The target was a bacterial YlxR family protein.

Target sequence: MEKTTPLRTCIACRRKENRTTLLRIARDTDGRLGLWKGSGRSAYCHPTAACFEAALGKGRLERALRGPVTPPEREALKTEIVCQLR

Starting nanobody (VHH) sequence: QVQLVESGGGSAQPGGSLRLSCAVSGSGLIILLMGWFRQAPGKQRELVARIIIIISLTNYADSVKGRFTISRDNGWNTVYLQSNSLKPEDSAVYYCNVFMAPNFYSPRYDYWGQGTQVTVSS

Co-folded model of the target and the binder:
């Protein structure tokens, strides 16, 4: 059975994938960077070391989210990923 | 279907080294976590070392820090445990463990190897 899902582009490798296969990164209503929580502009990347590391490189998240992204925010995102895998 | 092939166990002298490996195969799933647990007779299974693949984060049990190193081969889905400065208290059955899923948000599948004995003589 085929399932149609919107395609999104990985900000690291630029390949298009079904949205459900990608990490979805966004700012919440308080402006906090993290995994998407129901609203806000999203950035997408493959859940792989290579793509995630590249996505955290300068400019990638900033362009996708249209705003500055600080080193502490990048570290908090990693912490959230750890929590989701526990 | 997922298969885990463990190797590298055996006997060592105190102060010696062993290198454990676990090759993981399977299609359609991504590996989220890879690691090693161990269980000595009469004890509960305990985490030895783990790597969270997406962020390349390693965790070690306090009892092995500085002596054991977990690593992986990106191209072949193989995880290694380099176990140096072995002590008799490291004697246990060591189990390879992986969490895999179709994607990050899907339910995870938890796979375990059959275990390999490590024995450090006194």
């Amino acid at each position: 059975m085929e399932k149609t899902t919107p395609l999104r582009t990985c900000i690291a490798c630029r390949r298009k994938e079904n949205r459900t296969t990608l990490l979805r990164i966004a700012r919440d209503t308080d402006g906090r960077l993290g995994l998407w929580k129901g609203s806000g502009r999203s950035a997408y990347c493959h859940p792989t070391a290579a793509c995630f590391e590249a996505a955290l490189g300068k400019g990638r998240l900033e362009r996708a989210l249209r705003g500055p992204v600080t080193p502490p925010e990048r570290e908090a995102l990693k912490t959230e990923i750890v929590c989701q895998l526990r | 279907q997922v298969q885990l092939v463990e190797s590298g166990g055996g006997s060592a002298q105190p102060g010696g080294s062993l290198r454990l490996s676990c090759a993981v195969s399977g299609s359609g799933l991504i590996i989220l976590l890879m690691g090693w647990f161990r269980q000595a007779p009469g004890k509960q299974r305990e985490l030895v070392a783990r790597i969270i693949i997406i962020i390349s984060l390693t965790n070690y049990a306090d009892s092995v820090k500085g002596r054991f190193t977990i690593s992986r081969d990106n191209g072949w889905n193989t995880v290694y445990l380099q176990s140096n400065s072995l002590k008799p208290e490291d004697s246990a059955v060591y189990y390879c463990n992986v969490f895999m899923a179709p994607n990050f948000y899907s339910p995870r599948y938890d796979y375990w190897g059959q275990g390999t004995q490590v024995t450090v003589s006194s």

All structures and effects on binding described here were computed, and none was measured.

The first mutant changed the binder's Phe104 to Tyr in CDR3 (numbering runs sequentially along each chain), and computed binding went down. Phe104 had nestled among the target's Leu23, Leu35, Ile81, Gln84 and Leu85, a mostly hydrophobic group. The mutant could not be placed reliably on the target, so there were no new contacts to compare. Tyrosine adds only a hydroxyl, but moving that group from water into nonpolar surroundings is costly, which may explain the loss.

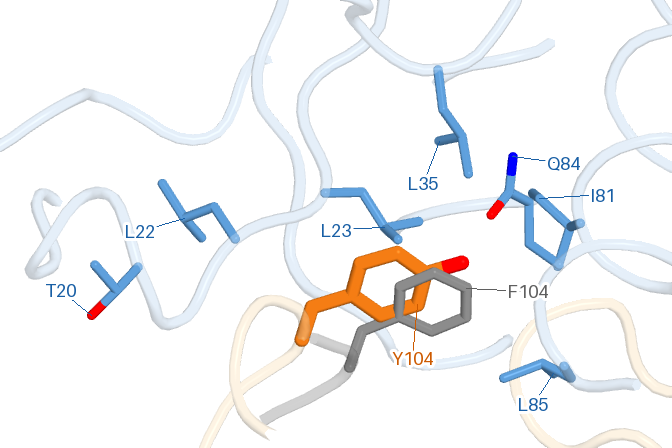
Phe104 to Tyr, with the old side chain in gray, the new one in orange, and target residues including Leu23, Leu35, Ile81 and Leu85 in blue. Dashes in these pictures mark polar contacts in a single prediction; some don't hold up in repeat predictions, and the text doesn't count them.

Changing the neighboring CDR3 residue, Tyr105 to Gly, left computed binding about level. The tyrosine had formed a hydrogen bond to the backbone of target Arg24, whereas glycine made no lasting contact. Elsewhere, binder Arg108 gained a hydrogen bond to the backbone of target Leu85, which may have offset the loss. The starting design remained the running best.

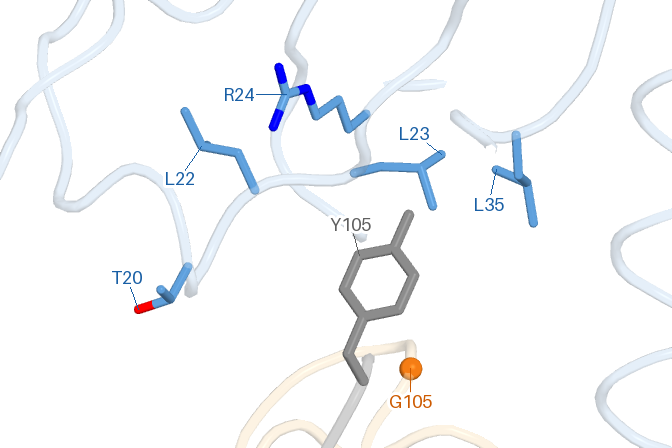
Tyr105 to Gly, shown with target Thr20, Leu22, Leu23, Arg24 and Leu35.

The Tyr105 to Thr mutant was inferior by the score. Threonine keeps a hydroxyl, but probably on too short a side chain to reach the backbone of target Arg24 as tyrosine had. No dependable model of the complex emerged. Since glycine had given up the same bond without a net penalty, the missing bond was unlikely to be the whole explanation.

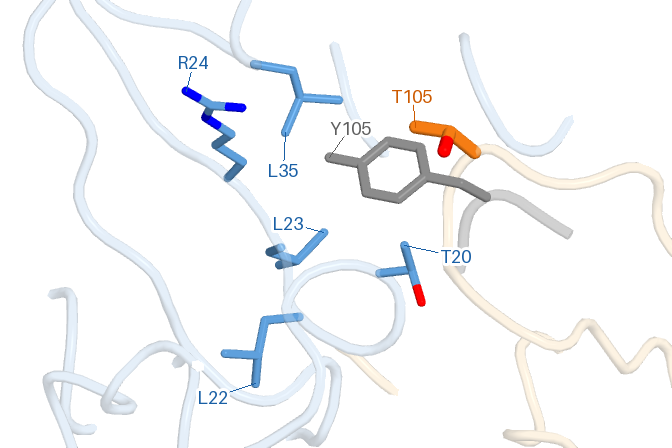
Tyr105 to Thr, with target residues including Leu23, Arg24 and Leu35.

With Phe104 to Leu, the nanobody was expected to be a weaker binder. Leucine kept the contact with target Leu23 but left Leu35, Ile81, Gln84 and Leu85, instead touching Leu22 and Pro47 and forming a hydrogen bond between its own backbone and that of target Thr20. Binder Tyr105 lost its bond to target Arg24 and leaned on Thr20. Binder Leu33 now met target Arg86, but binder Arg50 also came near that residue, bringing two positive charges together. Hydrophobicity alone was apparently not enough at position 104, where the size and flat shape of the phenyl ring seemed to matter.

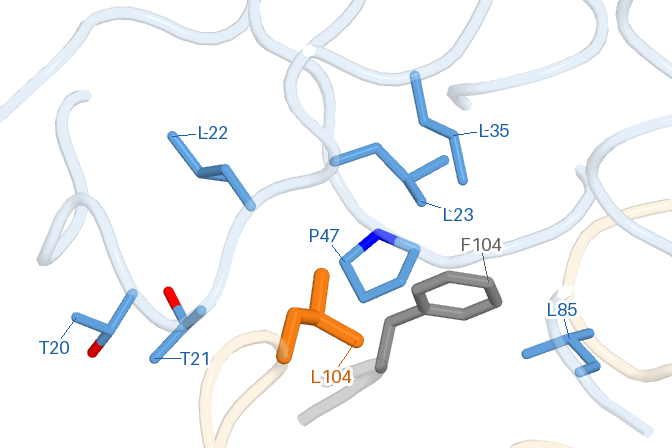
Phe104 to Leu, among target residues including Thr20, Leu22, Leu23 and Pro47.

Next came Tyr105 to Lys, for which computed binding fell. A flexible, positively charged chain replaced the aromatic residue that had bonded to the backbone of target Arg24. The mutant's position on the target was uncertain, so no particular contact could be blamed, and the starting design was kept.

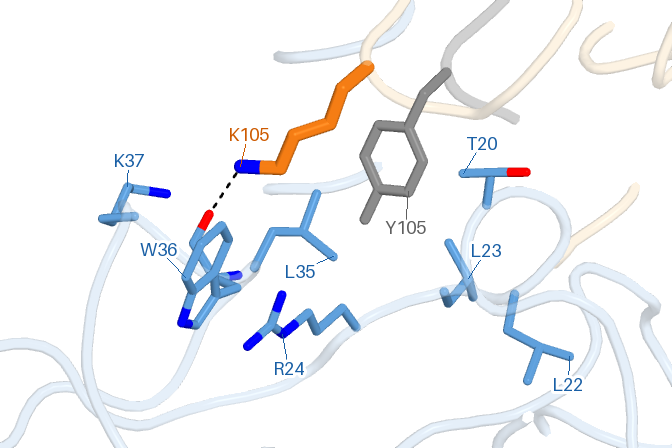
Tyr105 to Lys, with target residues including Leu23, Arg24, Trp36 and Lys37.

In CDR2, Ile53 to Val raised computed binding. Both side chains only grazed target Ala49, so the contacts did not explain the gain. Valine keeps isoleucine's branching next to the backbone with one carbon fewer, and it may simply have suited the loop better. This mutant became the running best, and Val53 was carried forward.

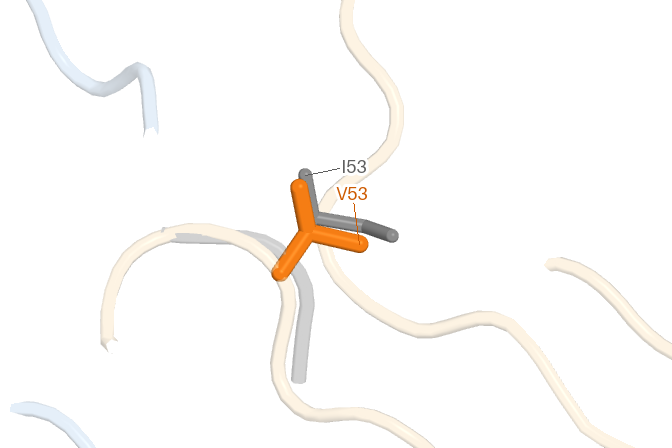
Ile53 to Val, with no target residue near enough to be drawn.

On that background, Tyr105 to Asn was inferior by the score. In the running best, Tyr105 rested against target Leu23 as well as bonding to the backbone of Arg24. Asparagine held neither contact and formed no stable new one, probably because its short polar side chain could not replace the ring's reach and surface. Binder Ile54 picked up a contact with target Ile81, but this evidently did not make up the difference.

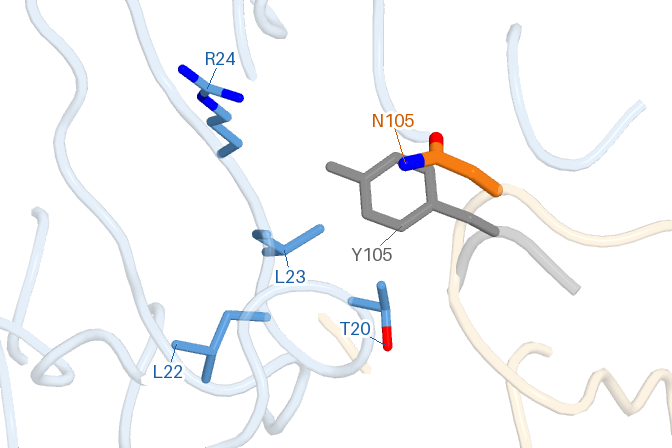
Tyr105 to Asn, alongside target Thr20, Leu22, Leu23 and Arg24.

The CDR2 change Ile54 to Thr sent computed binding sharply down. Isoleucine had lain against target Pro47 and Phe52. Threonine touched both, reached Ile81 too, and added a hydrogen bond to the backbone of Pro47, so the contacts alone would have suggested an improvement. A plausible reading is that this patch favored a larger nonpolar side chain, and that the new bond did not repay the cost of stripping water from a hydroxyl.

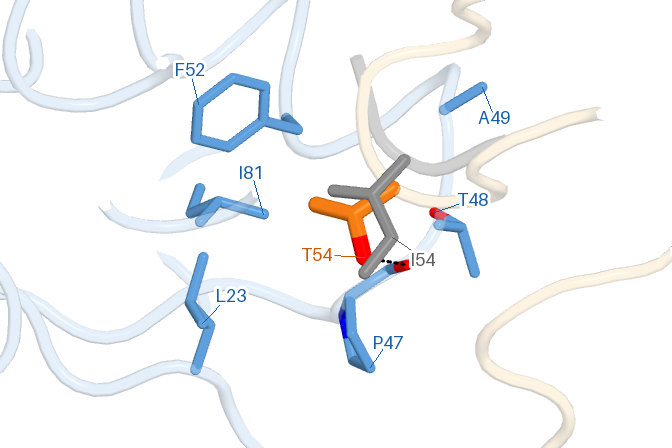
Ile54 to Thr, with target residues including Pro47, Phe52 and Ile81.

One position along CDR2, Ile55 to Val gave what was expected to be a stronger binder. Valine preserved the contacts with target Phe52, Lys78 and Ile81, and the adjacent binder Ile54 now reached Ile81 as well. Trimming one carbon may have let the loop settle more snugly while staying hydrophobic. The running best now carried both Val53 and Val55.

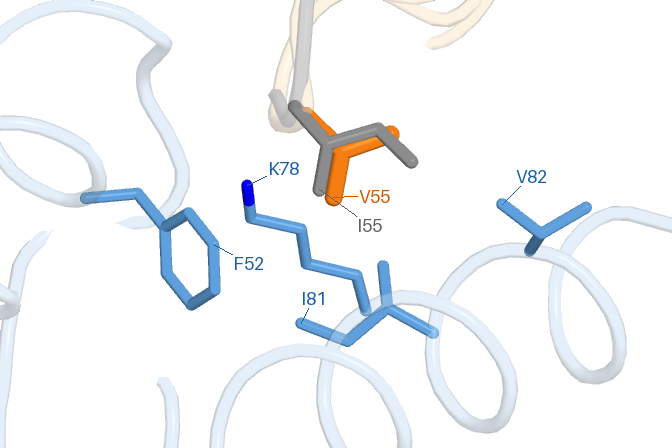
Ile55 to Val, beside target Phe52, Lys78, Ile81 and Val82.

The Ile54 to Arg mutant was far inferior to this running best by the score. Ile54 had been in contact with target Pro47, Phe52 and Ile81, and with arginine there was no trustworthy bound arrangement to inspect. A long, charged side chain is a poor match for such a nonpolar surface. Together with the threonine result, this suggested that position 54 needed to stay hydrophobic.

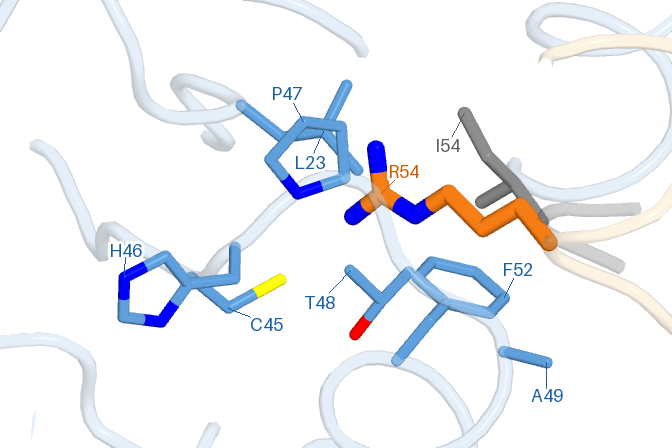
Ile54 to Arg, with the mutant laid onto the earlier design's pose and target residues including Pro47, Ala49 and Phe52.

Phe104 to Tyr was then tried on the design carrying both valines, and computed binding dropped steeply. This time the contacts could be examined. The ring still lay among target Leu23, Leu35, Ile81 and Leu85, exchanged Gln84 for Pro47, and offered a hydrogen bond to the backbone of Ile81. However, binder Ile54 lost touch with target Ile81, and the binder's framework residue Trp76 came away from target Ala49. Making room for the hydroxyl seemed to disturb the surrounding fit by more than its hydrogen bond was worth.

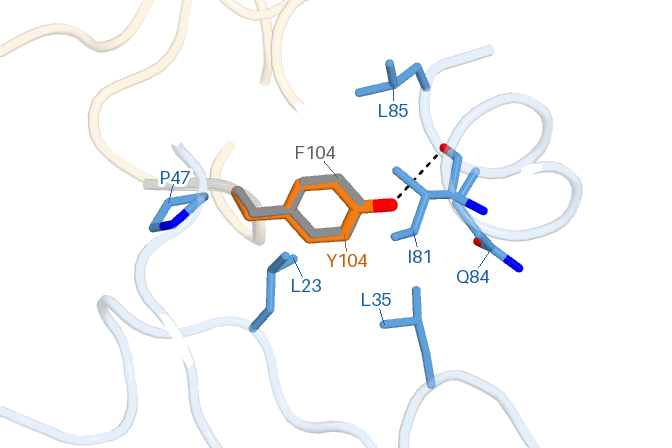
Phe104 to Tyr, among target Leu23, Leu35, Pro47, Ile81, Gln84 and Leu85.

Back in CDR2, Val53 to Leu was expected to make a much weaker binder. Leucine, like valine, only brushed target Ala49, although binder Trp76 lost its own contact with that residue. The direct contacts therefore said little about so large an effect. Leucine branches one carbon farther from the backbone than valine or isoleucine, so the order of the three may reflect a loop that preferred a small, beta-branched residue here.

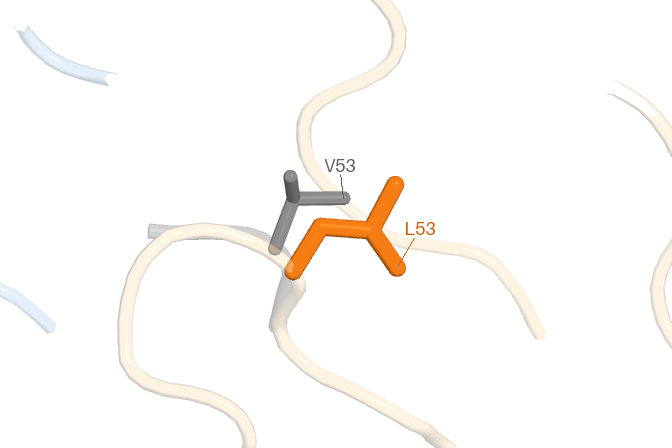
Val53 to Leu, with no target residue within drawing distance.

Computed binding went far down when the binder's Leu33 was changed to Ala in CDR1. Alanine still touched target Leu85, as leucine had, but the nanobody shifted on the target. Binder Val55 parted from target Ile81, binder Trp76 from target Ala49, and binder Phe104 from target Leu23, while binder Ile30 gained a contact with target Thr21. The bulk of Leu33 probably helped hold the nanobody in the orientation that its other contacts required.

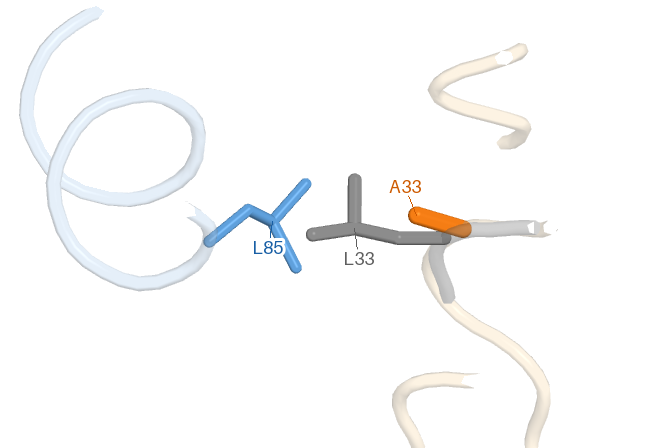
Leu33 to Ala near target Leu85, with the old binder laid onto the new pose.

By the score, the CDR3 mutant Tyr105 to Val was greatly inferior. Valine lost both the packing against target Leu23 and the hydrogen bond to the backbone of Arg24, and it found no consistent contact of its own. Threonine, lysine, asparagine and valine had thus all fallen short where glycine, tried on the starting design, broke even. Perhaps glycine's flexibility allowed a compensating adjustment of the loop that the others could not make.

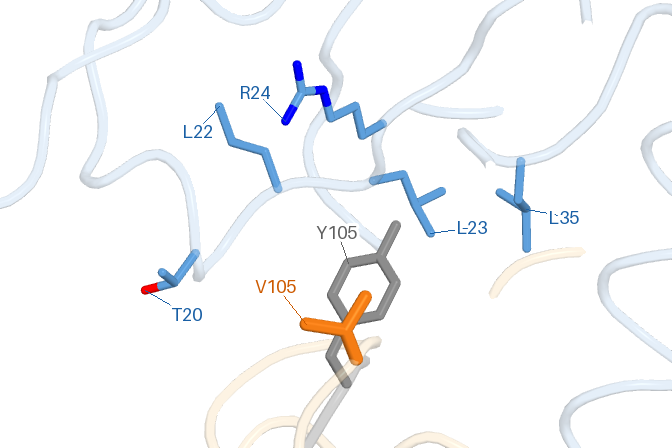
Tyr105 to Val, with target residues including Leu23, Arg24 and Leu35.

Ile52 to Val, in CDR2, made no clear difference to computed binding. Either side chain sat against target Val82, so the extra carbon appeared dispensable. Binder Trp76 lost its contact with target Ala49 here too, a caution against blaming that contact alone for the earlier large drops. The change was not kept.

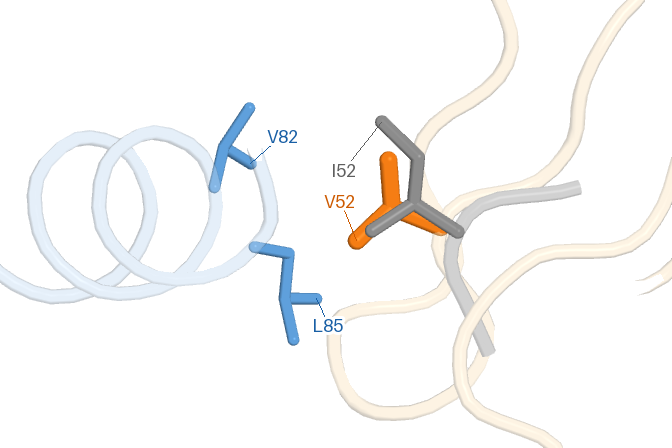
Ile52 to Val, next to target Val82 and Leu85.

In CDR3, Phe99 to Leu was superior by the score. Both residues made only glancing contact with target Leu85, which left the gain unexplained at the interface. The smaller side chain may have fitted better within the nanobody itself. Leu99 was taken into the running best.

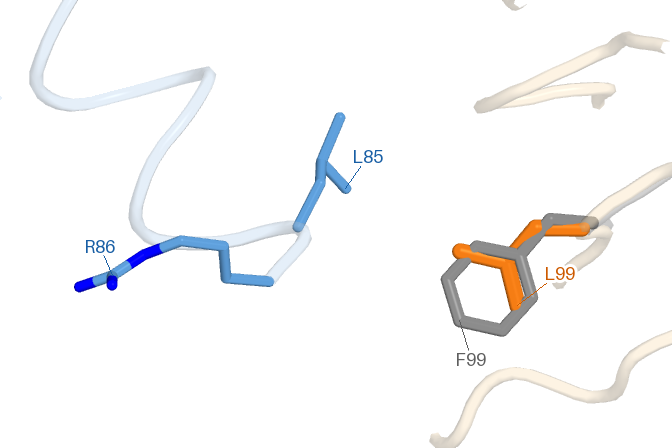
Phe99 to Leu, shown with target Leu85 and Arg86.

The best design overall combined Ile53 to Val, Ile55 to Val and Phe99 to Leu. It was expected to be a much stronger binder than the starting nanobody, and its interface was modelled with confidence.

Final sequence: QVQLVESGGGSAQPGGSLRLSCAVSGSGLIILLMGWFRQAPGKQRELVARIIVIVSLTNYADSVKGRFTISRDNGWNTVYLQSNSLKPEDSAVYYCNVLMAPNFYSPRYDYWGQGTQVTVSS

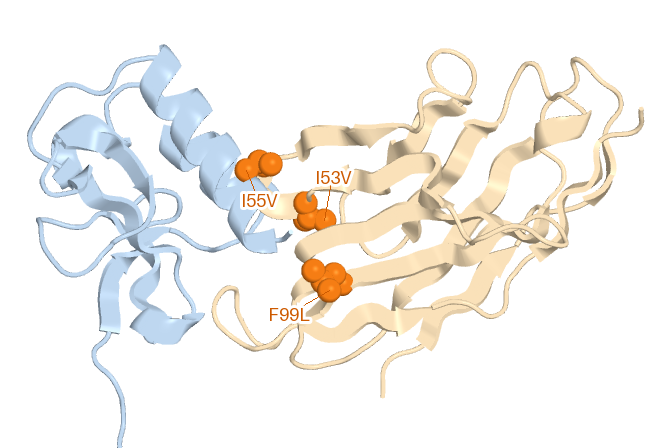
The whole final complex, with the target in pale blue, the binder in pale orange, and the side chains that differ from the start as orange spheres.

The predictions favored a binder that covered this target's hydrophobic surface with closely fitting nonpolar side chains. Binder position 104 did best as phenylalanine, set among target Leu23, Leu35, Ile81, Gln84 and Leu85. In CDR2, Ile54 and Val55 together covered target Pro47, Phe52, Lys78 and Ile81, while position 52 accepted isoleucine or valine against target Val82. Binder Leu33, against target Leu85, appeared to need its bulk. Further packing came from binder Ile30, Leu32 and Trp76, which were never varied.

The modelled hydrogen bonds went to the target's backbone, from binder Asn103, Tyr105 and Arg108 to target Thr20, Arg24 and Gln84, respectively. Only Tyr105 of these was varied, and nothing tried surpassed it. The computed gains all came from modestly smaller residues that stayed hydrophobic: valine at binder positions 53 and 55 and leucine at 99, even though 53 and 99 hardly met the target. The predictions argued against polar or charged residues at 54, tyrosine or leucine at 104, leucine at 53, alanine at 33, and threonine, lysine, asparagine or valine at 105. In particular, they disfavored placing a hydroxyl in the hydrophobic patches at 54 and 104, even when it found a hydrogen bond.